A binder at this site on a DEP domain-containing protein from Cyanobacteriota had to cover leucine, isoleucine and tyrosine side chains while accommodating the arginines and glutamates among them, on a mostly helical surface. All structures and binding effects described here were computed, not measured.

Target sequence: MNIETAKQKVFALLLMRFKLSTIDSFEITKDWLKNHPDNDWNTLESCLKNNLMRLENNKLVEIYDQRIITLVNDLRGKEGLEIKDRKYRLTTYHKCFVGSEAIEWMEKRYILSKSEAIRLGQELIDLKIIHHVTDDHEFKNGFFFYRFYLDE

Starting nanobody sequence: AVQLQASGGGFVQPGGSLRLSCAASGFTFDLNIIGWFRQAPGKEREFVSYIQVLYGTTYYADSVKGRFTISRDNSKNTVYLQMNSLRAEDTATYYCAKLRGNGRLTRPEEYDYWGQGTQVTVSS

A model of the two together, with the target as the first chain:
């Protein structure tokens, strides 16, 4: 995606989520990018889109540490999890992903054992980033549906 | 930009020790695998060790097992290679690199973003 398109989406997200004017959005993003020289507009867009930023004292602040931010952006990115509506026993669960698929994805993407991938996914539950769609399970290997809270 | 900088090389007598450092920036350190490789003149790059940074899982080439220790300090985005009981055959330029894919982790072609090397010379 080109930088100008990402920049426009960032400003739209800042207006929608934080009620920021174009002028305030320009100053706040300029400050953030100056202080994060390894990041670009696409990274900032992903973080805002995925609810990984908050506004504190007129500055954008990351809610989670960098490994969690990267994990969530990867899971929800182009090469990430299949998040879609799913039907099970006459119930439709919107915007969910399958536990075993997420575990396999993490094993391949980060070269993790199955138990390590389960542990990493459980961190997302503990942080209230994802949950089991009926809140009946921890993060488990199997045909269990999970959803990001931002998709609720 | 992704950057990896290897340092800490030098001259040492056989049986001596050196500690190499690999400072990383421009990527999420905790979610990556960092490998050490070495290359003697006229030879191909040889796998030395890797670490999976997230949980600290390590692996060593047989030629260095028991003598070298790879570690990380996540607060400094740095991987270390402690080299003990050094031998003449350990003389090489040492490189650190970030894993690109999920193939065989001991193959140099599976790594990208190679740092500049640091020379280790073991001689009496």
């Amino acid at each position: 995606m080109n930088i100008e398109t990402a920049k426009q989406k960032v400003f739209a997200l800042l207006l929608m989520r934080f009620k920021l004017s174009t002028i305030d959005s320009f100053e706040i993003t300029k400050d953030w990018l100056k202080n994060h020289p390894d990041n670009d507009w696409n990274t900032l867009e992903s973080c805002l889109k995925n609810n990984l930023m908050r506004l504190e004292n007129n500055k954008l602040v990351e809610i989670y540490d960098q490994r969690i931010i990267t994990l969530v952006n990867d899971l929800r990115g182009k090469e990430g999890l299949e998040i879609k509506d799913r039907k099970y026993r006459l119930t439709t669960y919107h915007k969910c992903f399958v536990g075993s698929e997420a575990i396999e994805w993490m094993e391949k993407r980060y070269i993790l054992s199955k138990s390590e991938a389960i542990r990493l996914g459980q961190e997302l539950i503990d942080l209230k980033i994802i949950h089991h769609v009926t809140d009946d399970h921890e993060f488990k290997n199997g045909f269990f549906f999970y959803r990001f809270y931002l998709d609720e | 930009a992704v950057q990896l900088q290897a340092s800490g090389g030098g001259f040492v007598q056989p049986g001596g020790s050196l500690r190499l450092s690999c400072a990383a920036s421009g990527f999420t350190f905790d979610l990556n695998i960092i490998g050490w490789f070495r290359q003697a003149p006229g030879k191909e790059r040889e796998f030395v060790s890797y670490i999976q940074v997230l949980y600290g899982t390590t692996y060593y080439a047989d030629s260095v097992k028991g003598r070298f220790t790879i570690s990380r300090d996540n607060s400094k985005n740095t991987v270390y290679l402690q080299m003990n009981s050094l031998r003449a055959e350990d003389t090489a330029t040492y490189y650190c690199a970030k894993l690109r894919g999920n193939g065989r982790l001991t193959r140099p072609e599976e790594y990208d973003y190679w740092g500049q090397g640091t020379q280790v010379t073991v001689s009496s």

Numbering runs sequentially along each chain and follows no antibody scheme. In the starting model, the binder's CDR1 lay against target Gln66, Arg67, Thr70, Leu71, Tyr110 and Ile111. CDR2 met target Leu112, Glu116, Arg119 and Leu120, while CDR3 reached target Lys108 and Ile111. Each variant was made from the current lead, initially this design.

Benchmarked against the starting design, the Leu31 to Ile variant ranked lower for predicted binding. This CDR1 leucine had nestled against target Arg67, Thr70, Leu71 and Tyr110. The variant could not be placed reliably, so a poor fit of isoleucine's branch near the backbone was only an inference.

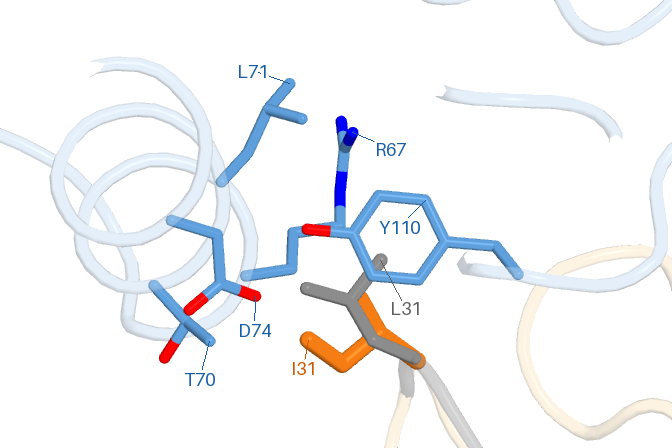
Leu31 to Ile overlaid on the earlier pose, with the old side chain gray, the new one orange, and target Arg67, Thr70, Leu71 and Tyr110 blue. Here and below, any dashes link polar atoms that lie close in one sampled model; the text counts only contacts that most of the models share.

With Asn102 to Gly, the current lead was predicted to be outperformed. In CDR3, a hydrogen bond to the backbone of target Lys108 gave way to a glancing contact with target Ile111. The contacts did not explain the gain, though glycine may have eased the loop's conformation. The mutation was carried forward.

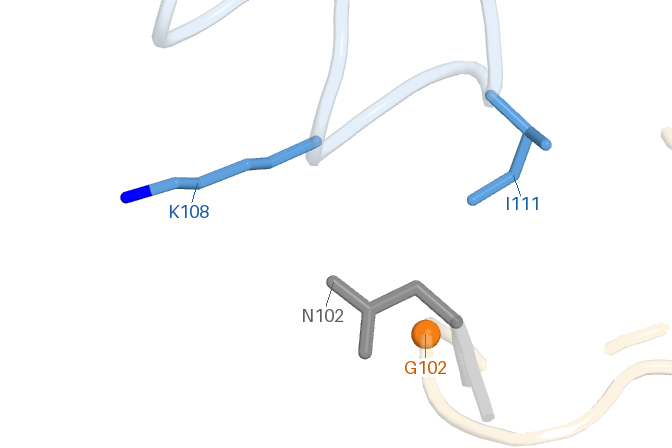
Asn102 to Gly, with target Lys108 and Ile111.

When the binder took on Tyr55 to Gln, its modelled engagement was severely impaired. The CDR2 tyrosine had rested on target Leu112, Glu116 and Arg119, and no dependable pose emerged for glutamine. A flexible amide probably could not replace the broad face of the ring.

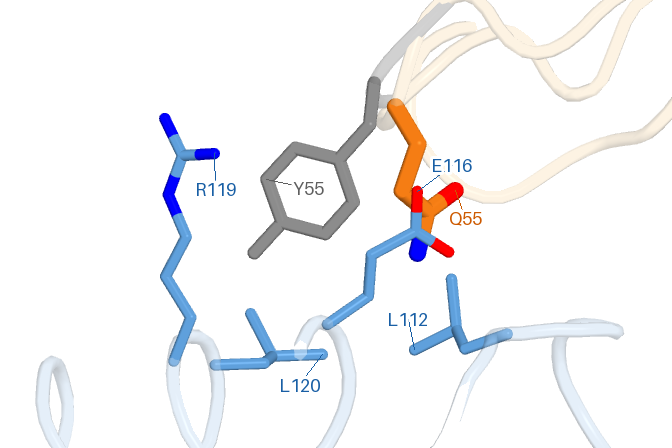
Tyr55 to Gln overlaid on the earlier pose, with target Leu112, Glu116 and Arg119.

Predicted affinity following Thr28 to His fell far below that of the current lead. This CDR1 threonine had fitted against target Gln66, Arg67 and Thr70, hydrogen bonding to the last. The variant's placement was uncertain, but an imidazole may have been too bulky so close to the helix.

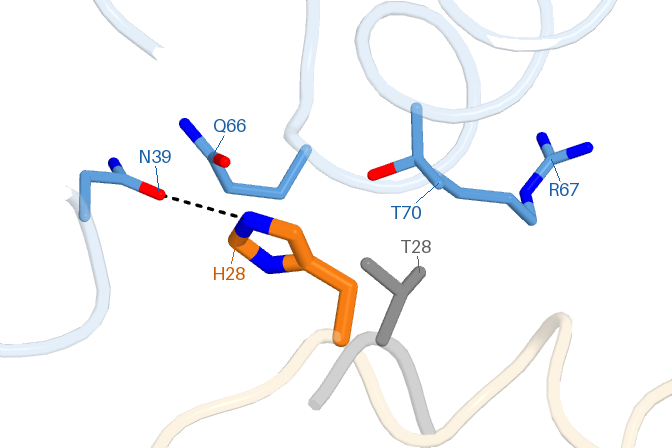
Thr28 to His, with target Gln66, Arg67 and Thr70.

Against the current lead, the Glu110 to Arg variant ranked far lower for predicted binding. This glutamate in the binder's CDR3 had no stable contact with the target, and the variant had no trustworthy pose, so contacts offered no explanation. Reversing the charge might have disturbed the loop or the wider electrostatics.

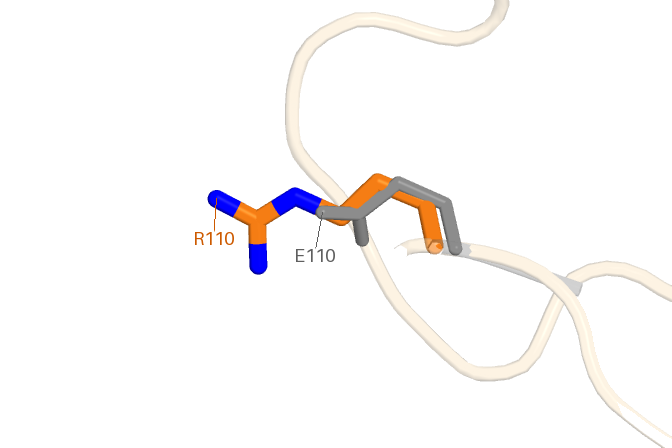
Binder Glu110 to Arg, with no target residue near enough to draw.

With Gln52 to Phe, the current lead was expected to remain much the better binder. The CDR2 glutamine had only grazed target Tyr110, Ile111 and Leu112. Although those neighbours were hydrophobic, phenylalanine yielded no convincing complex, perhaps because a rigid ring lacked room.

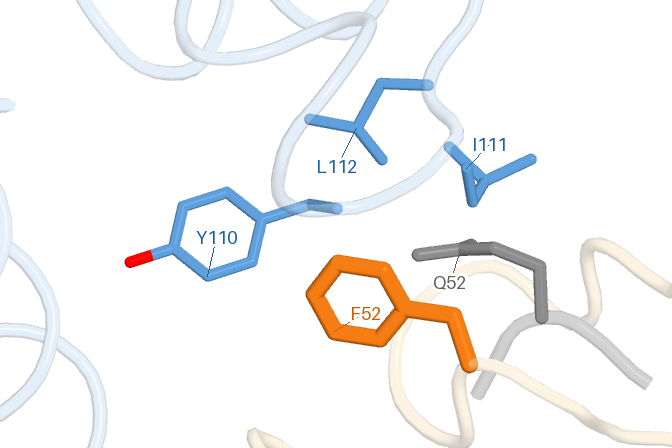
Gln52 to Phe, with target Tyr110, Ile111 and Leu112.

Once the binder took on Ile33 to Val, its predicted engagement was enhanced. Both side chains at this CDR1 position lay against target Ile111, so the contacts showed no clear cause. Valine may have supplied the same hydrophobic contact with less crowding. This variant became the current lead, retaining Gly102.

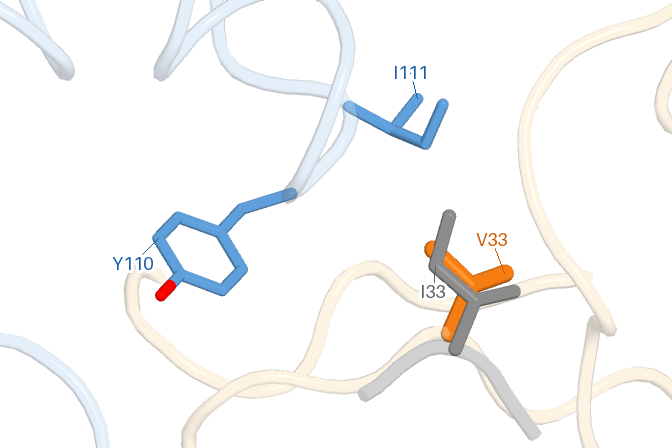
Ile33 to Val, with target Tyr110 and Ile111.

Computed affinity following Tyr55 to Gly dropped sharply relative to the new lead. By now the tyrosine hydrogen bonded to the backbone of target Leu120 as well as covering target Leu112, Glu116 and Arg119. Glycine left no side chain for either job, which plausibly explained the lack of a reliable pose.

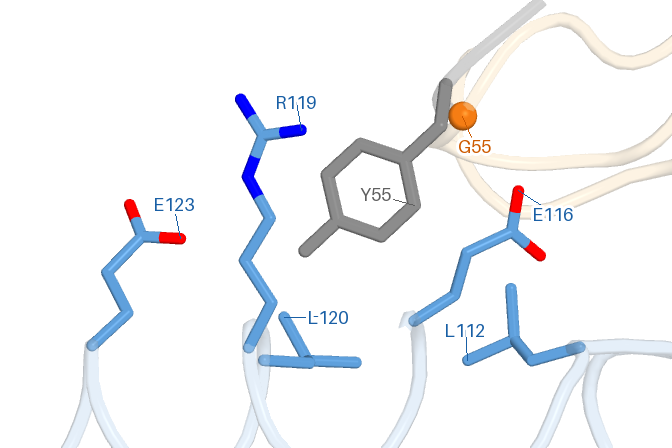
Tyr55 to Gly overlaid on the earlier pose, with target Leu112, Glu116, Arg119 and Leu120.

Benchmarked against the lead carrying Val33 and Gly102, the Leu31 to Ile variant ranked far lower for predicted binding. Leucine had still bridged target Arg67, Thr70, Leu71 and Tyr110, and isoleucine again left the pose unresolved. A loss in both backgrounds suggested that shape mattered here beyond hydrophobicity.

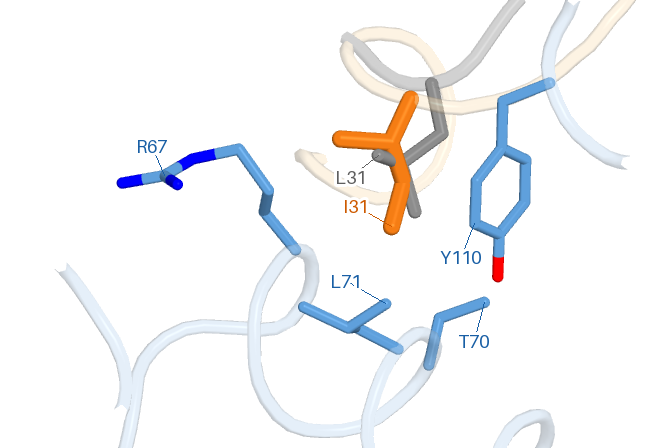
Leu31 to Ile, with target Arg67, Thr70, Leu71 and Tyr110.

With Leu105 to Gly, the current lead stayed the better predicted binder. Either CDR3 residue only brushed target Ile111, but contacts shifted elsewhere. Binder Asp30 and Leu31 came off target Arg67, and binder Ala1 lost its backbone hydrogen bond to target Asp38. Binder Tyr50 settled on target Ile111, while binder Lys98 approached the like-charged target Arg109. The leucine may therefore have helped set the binder's orientation.

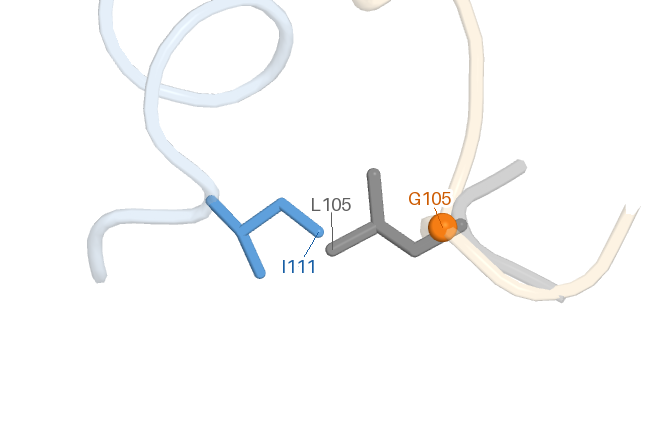
Leu105 to Gly beside target Ile111, with the old binder overlaid on the new pose.

When the binder took on Tyr55 to His, its expected engagement was greatly weakened. Tyrosine had spanned target Leu112, Glu116 and Arg119 and reached the Leu120 backbone, whereas histidine gave no credible pose. Its smaller, more polar ring probably could not cover the same surface.

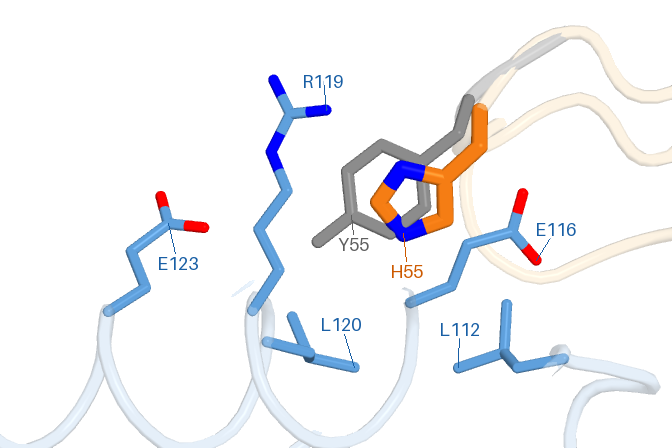
Tyr55 to His overlaid on the earlier pose, with target Leu112, Glu116, Arg119 and Leu120.

Modelled affinity following Tyr55 to Pro decreased steeply from that of the current lead. Proline removed the aromatic ring and the hydroxyl that had engaged the target helix around Arg119, and it may also have distorted CDR2. The complex was too uncertain to separate these effects.

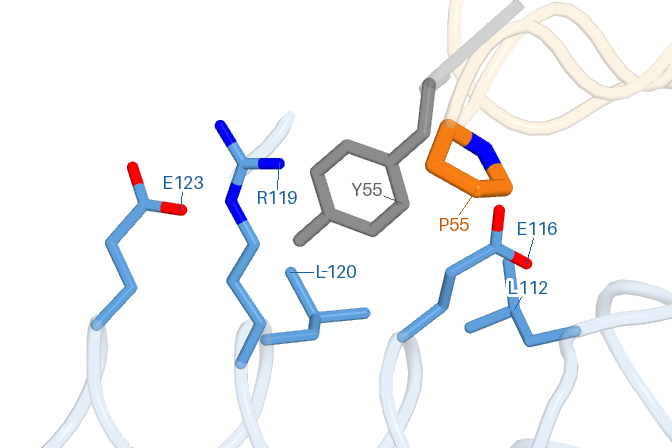
Tyr55 to Pro overlaid on the earlier pose, with target Glu116, Arg119 and Leu120.

Compared with the current lead, the Thr57 to Gly variant ranked lower for computed binding. This CDR2 threonine had hydrogen bonded to target Glu116, while glycine made no lasting contact. Depriving the carboxylate of that partner was the likely cost.

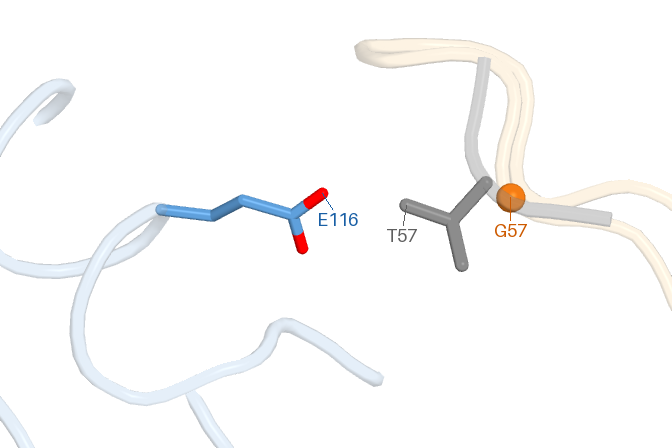
Thr57 to Gly, with target Glu116.

With Thr28 to Val, the current lead was predicted to keep its advantage. Valine, similar in shape, stayed against target Gln66 and Thr70 but lost the hydrogen bond to Thr70 and the contact with Arg67. Exchanging a hydroxyl for a methyl thus pointed to a role for the polar group.

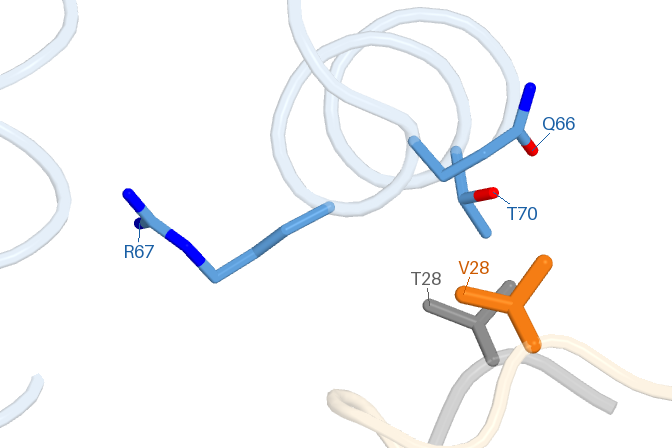
Thr28 to Val, with target Gln66, Arg67 and Thr70.

When the binder took on Tyr55 to Phe, its predicted engagement was impaired. The ring still lay on target Leu112, Glu116 and Arg119, but the bond to the Leu120 backbone was gone. Binder Leu54 also left target Leu112, and binder Ala1 lost its bond to target Asp38. The penalty was milder than for the other replacements here, suggesting that both ring and hydroxyl contributed.

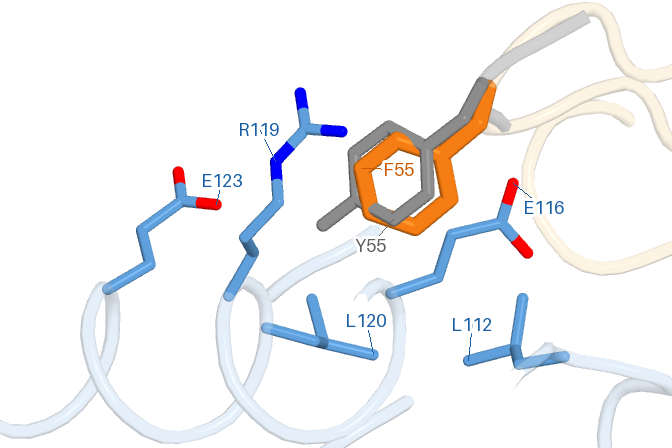
Tyr55 to Phe, with target Leu112, Glu116, Arg119 and Leu120.

Predicted affinity following Asp30 to Gly increased over the current lead. The CDR1 aspartate had leaned on target Arg67, which glycine scarcely reached. Meanwhile binder Tyr55 gained a hydrogen bond to target Glu123 and lost its contact with target Leu112. Removing the side chain may have let the binder settle differently, and the mutation was kept.

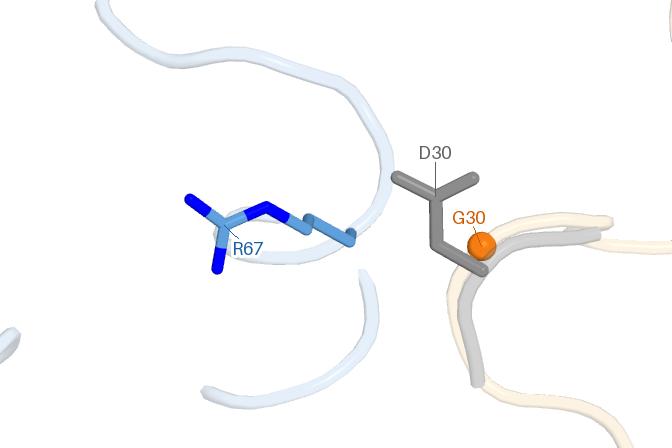
Asp30 to Gly, with target Arg67.

The best design overall combined Asp30 to Gly, Ile33 to Val and Asn102 to Gly. It ranked far above the start for predicted binding, and its interface was modelled with confidence.

Its sequence: AVQLQASGGGFVQPGGSLRLSCAASGFTFGLNVIGWFRQAPGKEREFVSYIQVLYGTTYYADSVKGRFTISRDNSKNTVYLQMNSLRAEDTATYYCAKLRGGGRLTRPEEYDYWGQGTQVTVSS

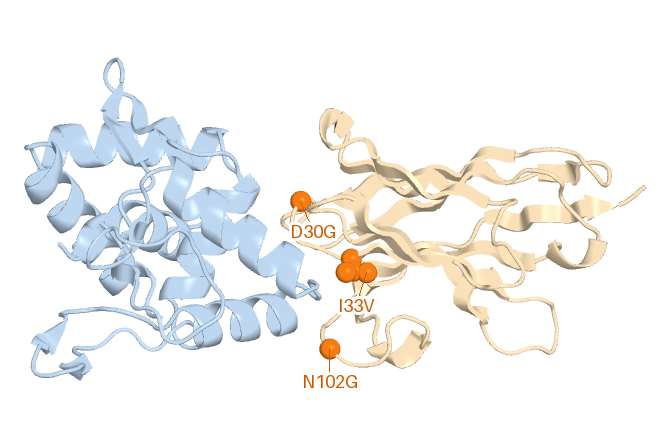
The whole final complex, with the target pale blue, the binder pale orange and the side chains that differ from the start as orange spheres.

The predictions favored an interface carried mainly by CDR1 and CDR2. Binder position 28 did best with a small hydroxyl-bearing side chain bonded to target Thr70, and position 31 with leucine against target Arg67, Thr70 and Tyr110. Position 55 called for tyrosine, with its ring on target Glu116 and Arg119 and hydrogen bonds to the Leu120 backbone and Glu123. Position 57 suited a hydrogen-bonding partner for target Glu116. In the best design, binder Gln52 bonded to the backbone of target Tyr110, binder Leu54 covered target Leu112 and Leu120, and binder Leu99 and Leu105 covered target Ile111.

Smaller residues were favored at particular binder positions: glycine at 30 and 102, and valine at 33. The predictions disfavored glycine at 57 or 105, bulky rings at 28 or 52, valine at 28, isoleucine at 31, arginine at 110, and every tested replacement of Tyr55.